An antibody Fv against a Psychrobacter DUF3168 protein

The binder covers a patch of helices, loops and strands where acidic side chains lie among tyrosines and prolines. This surface belongs to a DUF3168 domain-containing protein from Psychrobacter, possibly shown as a single domain. All structures and binding effects here are computed, and none is an experimental result.

Target: MKAGDRLYPLLGPLVDGRIYPMIATESADQTRPYIIWQIISSIPEVTDDGVTGHEWVRVQIDIYHDDYDECTDLAHKVIGSISDNIHPSEYENSQQSYETESKLFRQSLDVEFWQTTPFT

Starting Fv: VH: EVQLQQSGAELVRPGALVKLSCKASGFTITNYPIHWVKQRPEQGLELIGWIDPRNDDTIYDPKFQDKASITADTSSNTAYLQLSSLTSEDTAVYYCARSSIGYLKYWGQGTTLTVSS VL: DIKMTQSPSSMSASLGESVTITCKASRDIYKHLSWYQQKPWKSPKTLIYYSDYLADGVPSRFSGSGSGQDYSLTISSLESDDTATYYCLQSFDKPGTFGSGTKLELK

The two are predicted to dock like this:
């Protein structure tokens, strides 16, 4: 399964389906809260027959909310949902910031897990 | 149990103003946008718009920008749709709805509005 | 605004047949598309969300597919209870857009 398809069923319920790849952010429904994800690196699995279509991806997940405590609580739910349902997965980092122009709290999470692109 | 209870049928004259209600139970509307949908007789569904009661932001389809006003009263857990300058084109069933997991899962029973001279 | 083009507008089919209904968005909606069934005098009921996820309590003979701009609903092994009007909804941008509907009648 591609990363977005793995994340939507787990994180979609937390944000009423407002989870998007970063490339889609400007055109999407940004009703708060919402989640943006992007792949920031990938390591393909390679065998003697070439690439398998499996990749170990590092995904940045950005959680946006207009309330500090709710943003923090949502971030904990996101971490929990991924760690409980994606195996293997790694949780690497968490950073908080506030975007003064849009008045949004942002929690950035780095997670790693396998994605698979279907063979054509 | 999530429920949306809409106000009763309305028969009104052209040029009048009407305010339809949608009372929520099983959840607090401050946490969820409330959508309004129009369906004319033997026609399809049209999304009028919705309100985010957390910050009172409203979004309207351009077709309804000058026709509809969506409001919410968090103390009564009720959303409202106000329609002005009524014409026969406004004769329809009006639904309220709340989303879950990115789709309109919870629907009210609908309110029939008839605009007749 | 994202325009949704739904086809066909109506169709007739026999019990046990399979039918497919399509919706095309005017731009990529990143699988943020849902399908609804509406029977006469009733509120719509959700069948499919996120292009291909079956909503709770919906029979597996309903299936969705698609990505990008092109989406479809397939109903296999039609039953008499499937007589209804079907709508797609894009929820990618605000406020969202319904397709024009497909009326399905059983012969």
């Amino acid at each position: 399964m591609k990363a977005g398809d793995r994340l939507y069923p787990l994180l979609g319920p937390l944000v009423d389906g407002r989870i998007y790849p970063m490339i889609a952010t400007e055109s999407a429904d940004q009703t708060r809260p919402y989640i943006i994800w992007q792949i920031i690196s990938s390591i393909p699995e390679v065998t003697d027959d070439g690439v398998t279509g499996h990749e170990w991806v590092r995904v940045q997940i950005d959680i946006y909310h207009d309330d500090y405590d709710e943003c923090t609580d949502l971030a904990h739910k996101v971490i929990g949902s991924i760690s409980d349902n994606i195996h293997p997965s790694e949780y690497e980092n968490s950073q908080q910031s506030y975007e003064t122009e849009s008045k949004l709290f942002r929690q950035s999470l780095d997670v790693e897990f396998w994605q698979t692109t279907p063979f054509t | 149990e999530v429920q949306l209870q809409q106000s009763g049928a309305e028969l009104v004259r052209p040029g009048a103003l009407v305010k339809l209600s949608c009372k929520a139970s099983g959840f607090t509307i401050t946490n969820y946008p409330i959508h309004w949908v129009k369906q004319r007789p033997e026609q399809g569904l049209e999304l009028i718009g919705w309100i985010d009661p957390r910050n009172d932001d409203t979004i309207y389809d351009p077709k309804f920008q000058d026709k509809a006003s969506i409001t919410a009263d968090t103390s009564s857990n009720t959303a409202y749709l106000q329609l002005s300058s009524l014409t026969s084109e406004d004769t329809a069933v009006y639904y309220c709805a709340r989303s879950s997991i990115g789709y309109l899962k919870y629907w009210g029973q609908g309110t029939t509005l008839t605009v007749s001279s | 605004d994202i325009k949704m083009t739904q086809s066909p507008s109506s169709m007739s089919a026999s019990l046990g047949e399979s039918v497919t209904i399509t919706c095309k968005a005017s731009r990529d909606i990143y699988k943020h598309l849902s399908w609804y069934q509406q029977k006469p005098w009733k509120s719509p009921k959700t069948l499919i969300y996120y292009s291909d996820y079956l909503a709770d309590g919906v029979p597996s003979r309903f299936s969705g597919s698609g990505s990008g701009q092109d989406y479809s609903l397939t109903i296999s092994s039609l039953e008499s209870d499937d007589t209804a009007t079907y709508y797609c909804l894009q929820s990618f941008d605000k406020p969202g857009t319904f397709g024009s509907g497909t009326k399905l009648e059983l012969k």

Binder residues are marked VH or VL, unmarked residues are the target's, and numbering is sequential along each chain. Each step is compared with the template, the best design so far.

What happens with VL Tyr49→His + VL Lys94→Gln? The framework tyrosine grazes Tyr8, and the CDR-L3 lysine rests against Asp29. The pair ranks far worse. No reliable binding pose emerges, and either change could be responsible.

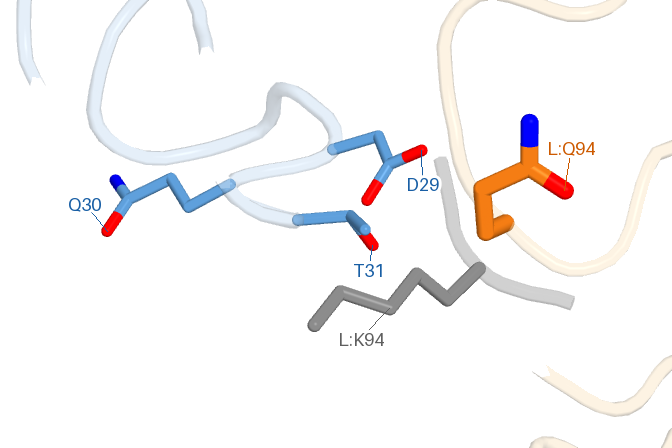
VL Lys94→Gln near Asp29, Gln30 and Thr31, with the old side chain gray, the new one orange and the target blue. These views use one predicted model apiece and draw its polar contacts as dashes; the text goes by what most predictions agree on, which may be fewer bonds.

How does VH Ser99→Arg + VL Phe92→Leu fare? The CDR-H3 serine hydrogen-bonds to Asp16, while the CDR-L3 phenylalanine lies against Tyr20, Ala24, Ser27 and Ala28 and bonds backbone to backbone with Asp29. Computed binding drops sharply, leaving the pose uncertain. Arginine may be too bulky, or leucine may cover too little surface.

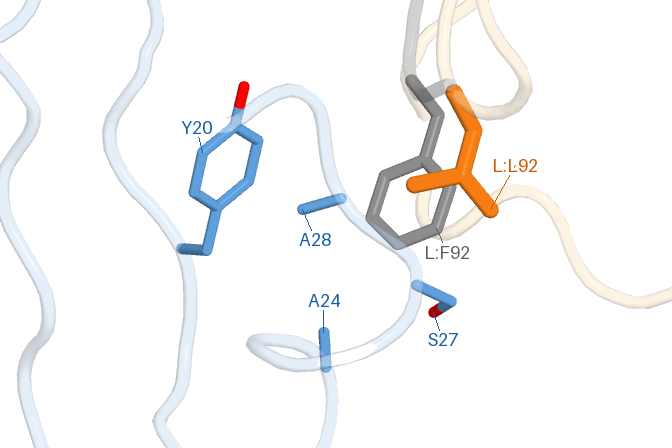
VL Phe92→Leu on the template's pose, with Tyr20, Ala24, Ser27 and Ala28.

What does VH Ile101→Thr + VL Tyr30→Phe do? The isoleucine touches Pro13 and hydrogen-bonds through its backbone to Tyr8 and Asp16; the CDR-L1 tyrosine covers Pro21 and Ala24. The pair is predicted to stabilize the complex and becomes the template. VH Thr101 keeps those contacts and adds packing against Tyr8 and Gly12, while VL Phe30 covers the same nonpolar spot. The smaller threonine may settle closer, but the credit cannot be divided.

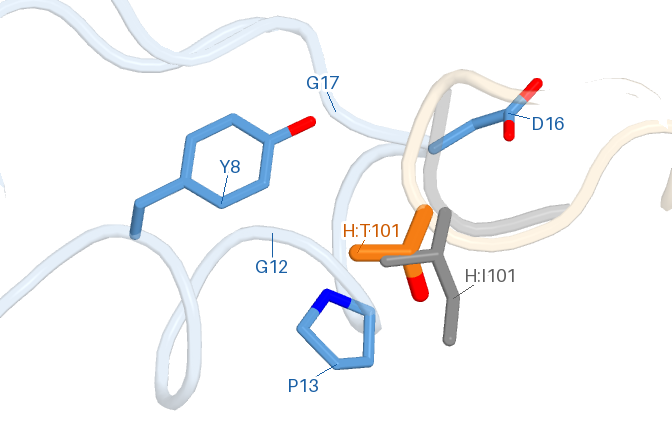
VH Ile101→Thr beside Tyr8, Gly12, Pro13 and Asp16.

What about VH Thr101→Tyr + VL Phe30→Leu, at the positions that now meet Tyr8, Gly12, Pro13 and Asp16, and Pro21 and Ala24, respectively? This is a much poorer predicted binder, with no dependable placement. Tyrosine could crowd the target's helix, and leucine lacks a flat ring to lay against proline.

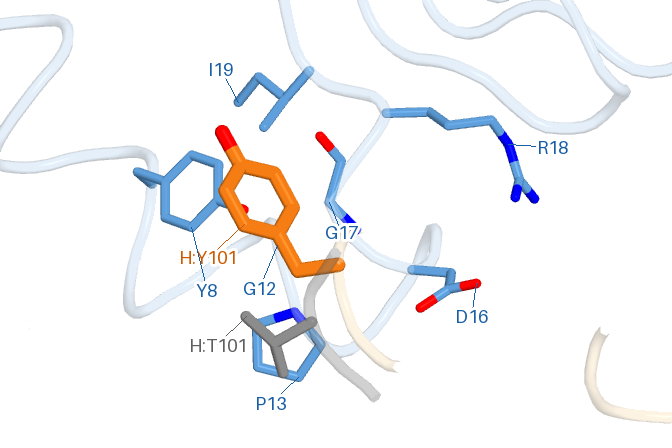
VH Thr101→Tyr on the template's pose, with Tyr8, Gly12, Pro13 and Asp16.

What follows from VL Lys94→Glu alone, at the contact with Asp29? The variant is predicted to bind far more weakly, and its pose is unresolved. Reversing the charge beside an aspartate probably turns attraction into repulsion.

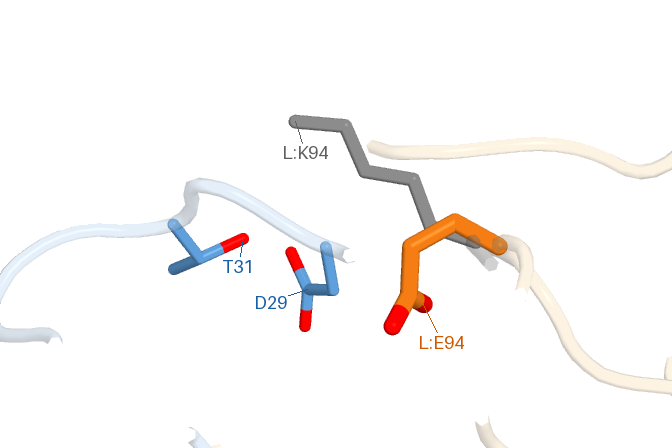
VL Lys94→Glu beside Asp29 and Thr31.

Where does VH Asn55→Arg + VL Tyr53→Leu lead? The CDR-H2 asparagine just reaches Asp66; the CDR-L2 tyrosine touches Pro9 and hydrogen-bonds to the Asp5 backbone. Computed binding goes up, and both changes enter the template. VH Arg55 forms a salt bridge with Asp66, lies along Arg32 and hydrogen-bonds to its backbone. VL Leu53 only brushes Tyr8 and Pro9, and VH Thr101 loses its packing against Tyr8. The arginine's reach and charge plausibly outweigh these losses, though neither change is tested alone.

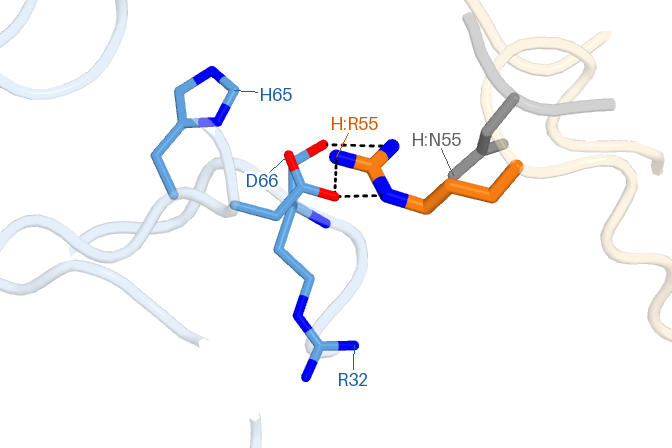
VH Asn55→Arg with Arg32, His65 and Asp66.

What is the effect of VL Tyr49→Arg, where the ring now sits against Tyr8? It is predicted to destabilize the complex greatly, and no convincing pose is found. A flexible, charged chain is probably a poor substitute for ring-to-ring contact.

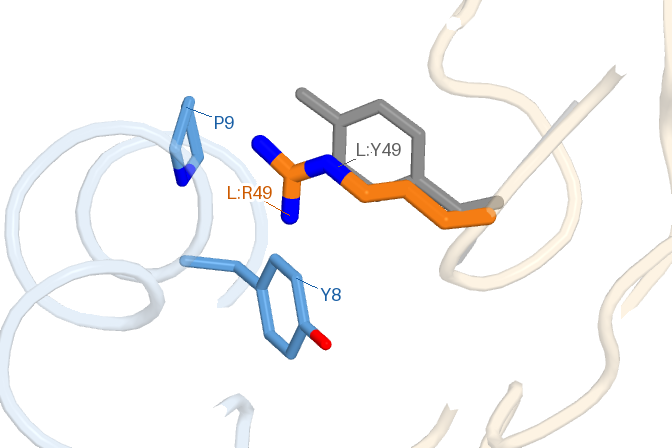
VL Tyr49→Arg on the template's pose, near Tyr8 and Pro9.

How does the complex respond to VH Ser99→Asp + VL Leu53→Ile? The serine bonds to Asp16, and the leucine skims Tyr8 and Pro9. The design ranks far worse, without a trustworthy pose. Replacing a hydrogen-bond donor with an acid facing Asp16 is the likelier cause, although isoleucine may contribute.

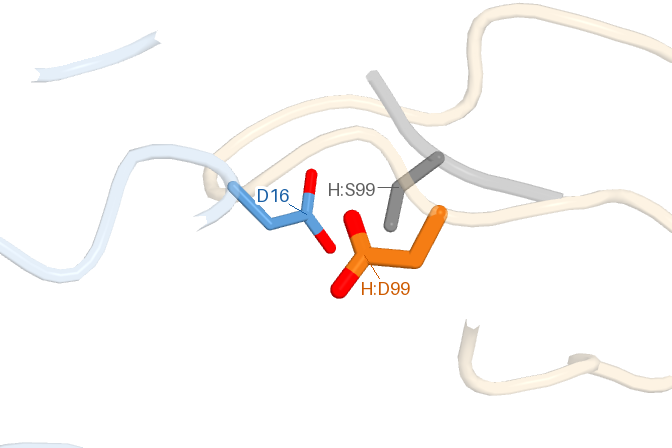
VH Ser99→Asp on the template's pose, beside Asp16.

What comes of VL Tyr50→Val? This CDR-L2 tyrosine hydrogen-bonds to Asp5 and presses against both Asp5 and Tyr8. Computed binding falls steeply, and the Fv cannot be placed with confidence. Valine has no hydroxyl and is presumably too short to span these residues.

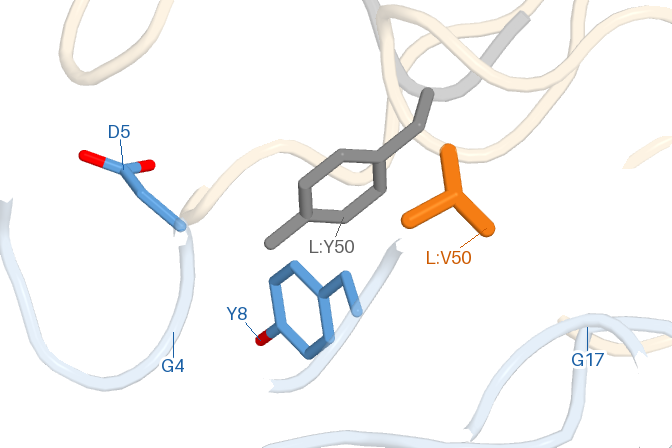
VL Tyr50→Val with Gly4, Asp5, Tyr8 and Gly17.

And VH Ser99→Tyr + VL Tyr49→Ala, replacing partners of Asp16 and Tyr8, respectively? The result is a far poorer predicted binder with no settled pose. A ring may not fit where serine sits, and alanine may leave a gap beside Tyr8.

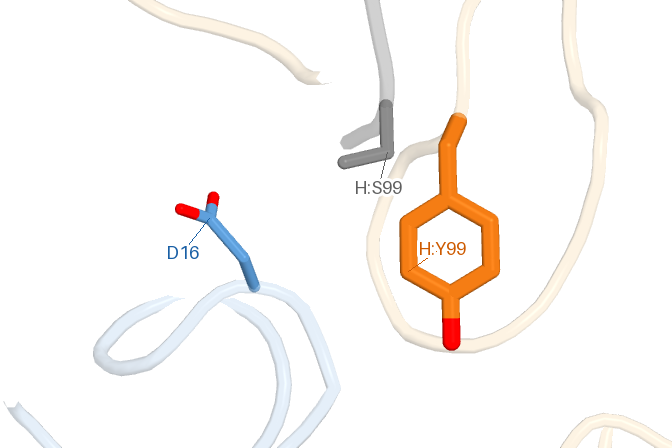
VH Ser99→Tyr beside Asp16.

What does VH Gly102→Tyr bring? The glycine's backbone hydrogen-bonds to Asp16, including that residue's own backbone. The variant ranks far worse and yields no credible pose. Such a close main-chain approach probably leaves no room for a ring.

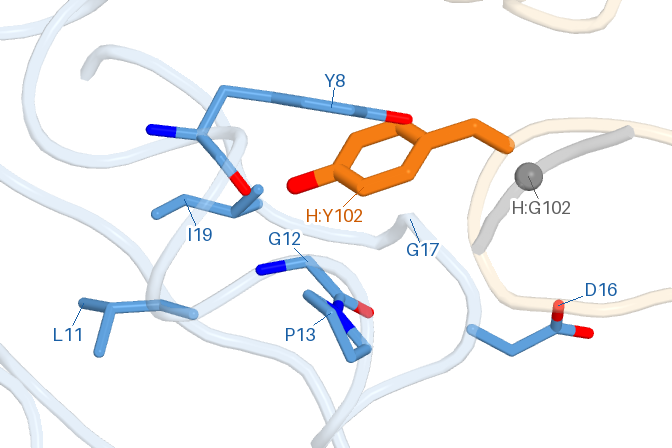
VH Gly102→Tyr on the template's pose, with Tyr8, Asp16, Gly17 and Ile19.

What about VL Tyr50→Phe, which removes only the hydroxyl from the residue meeting Asp5 and Tyr8? It is predicted to bind more weakly. The ring stays against Tyr8, but the bond and packing with Asp5 vanish. Since valine costs much more, ring and hydroxyl both appear to contribute.

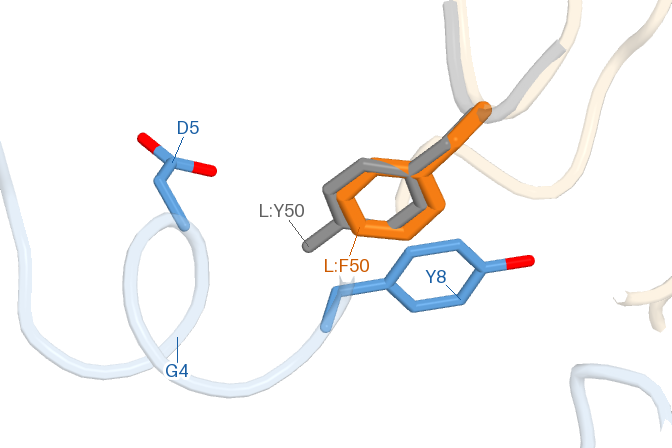
VL Tyr50→Phe with Gly4, Asp5 and Tyr8.

How does VL Tyr49→Ile fare at the contact with Tyr8? Computed binding goes far down, and the pose is again in doubt. Hydrophobicity alone seems insufficient, so the tyrosine's shape may matter.

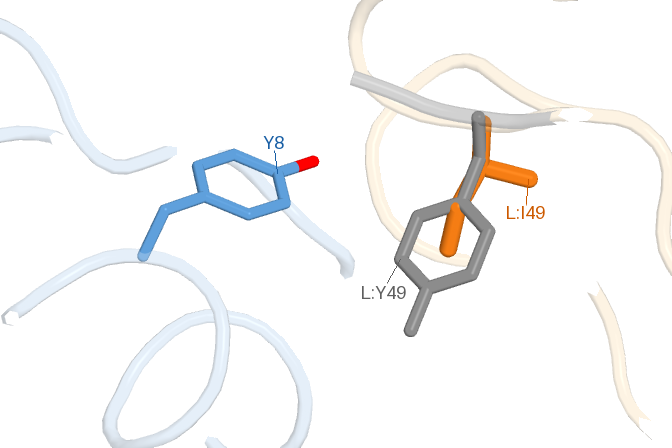
VL Tyr49→Ile on the template's pose, beside Tyr8.

What happens with VH Arg55→Trp + VH Thr101→Arg? The arginine engages Arg32 and Asp66; the threonine touches Gly12 and Pro13, with backbone bonds to Tyr8 and Asp16. The pair is predicted to destabilize the complex severely, leaving no clear pose. Tryptophan cannot form the salt bridge, and arginine may crowd the helix; either could explain the loss.

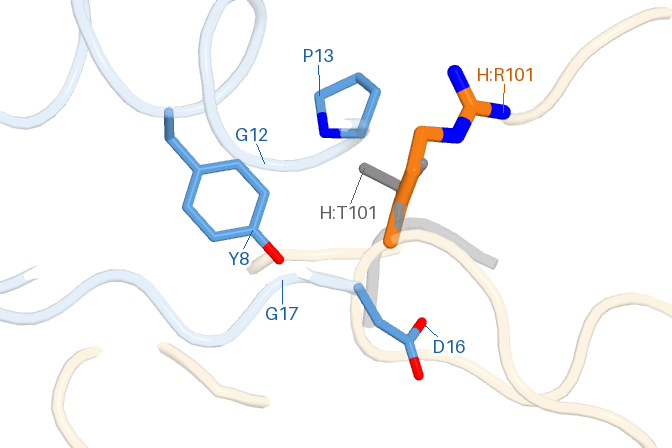
VH Thr101→Arg on the template's pose, with Tyr8, Gly12, Pro13 and Asp16.

What does VH Ser100→Asp do, at a CDR-H3 position whose backbone bonds to Asp16? It is predicted to bind more tightly and joins the template. The backbone bond persists and no new contact appears, so the contacts do not explain the gain.

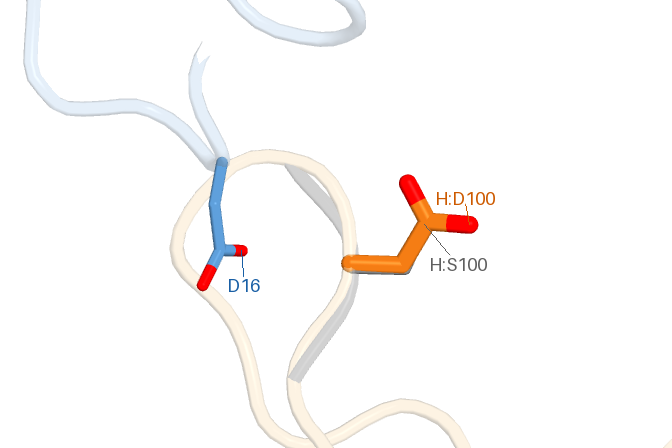
VH Ser100→Asp near Asp16.

Where does VL Lys94→Tyr lead, in place of the lysine resting against Asp29? It ranks worse. The tyrosine hardly reaches Asp29, and VH Trp50 loses its contact there too, although VH Thr101 regains packing against Tyr8 and VL Arg27 bonds to Ser27. Together with the glutamate result, this suggests that Asp29 prefers a positive neighbor.

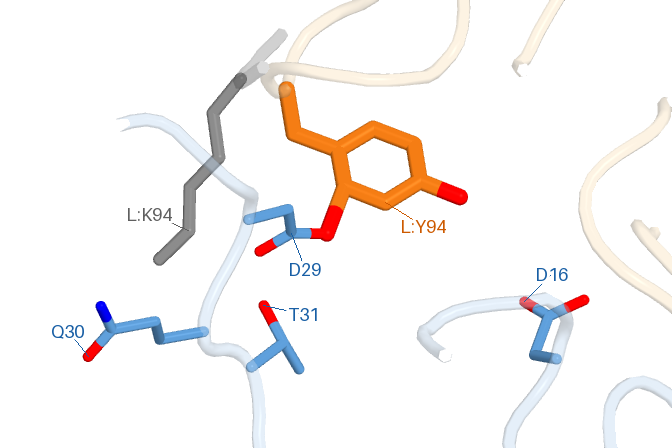
VL Lys94→Tyr with Asp16, Asp29, Gln30 and Thr31.

The best design carries VH Asn55→Arg + VH Ser100→Asp + VH Ile101→Thr + VL Tyr30→Phe + VL Tyr53→Leu. It ranks far better than the start, and its interface is modelled with confidence.

Final Fv: VH: EVQLQQSGAELVRPGALVKLSCKASGFTITNYPIHWVKQRPEQGLELIGWIDPRRDDTIYDPKFQDKASITADTSSNTAYLQLSSLTSEDTAVYYCARSDTGYLKYWGQGTTLTVSS VL: DIKMTQSPSSMSASLGESVTITCKASRDIFKHLSWYQQKPWKSPKTLIYYSDLLADGVPSRFSGSGSGQDYSLTISSLESDDTATYYCLQSFDKPGTFGSGTKLELK

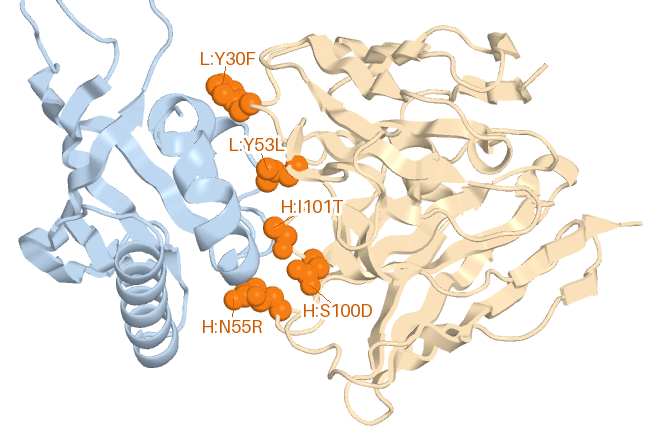
The final complex, target pale blue and binder pale orange, with side chains that differ from the start as orange spheres.

The predictions favor a compact CDR-H3 around Asp16: serine at VH 99, aspartate at VH 100, threonine at VH 101 and glycine at VH 102, the last three bonding through their backbones. They favor tyrosines at VL 49 and VL 50 against Tyr8, with the latter's hydroxyl reaching Asp5. Phenylalanines at VL 30 and VL 92 cover the stretch from Tyr20 to Ala28, though their replacements are tested only in pairs.

Elsewhere, the modelled interface sets positive side chains against acids: VL Lys94 by Asp29, VH Arg55 at Asp66, and the unvaried VH Arg54 and VL Lys31 at Glu70 and Asp5. The predictions argue against an acid at VL 94, bulk at VH 102 and loss of the ring at VL 49 or VL 50. On the weaker evidence of paired changes, they also disfavor an acid at VH 99 and large side chains at VH 99 or VH 101.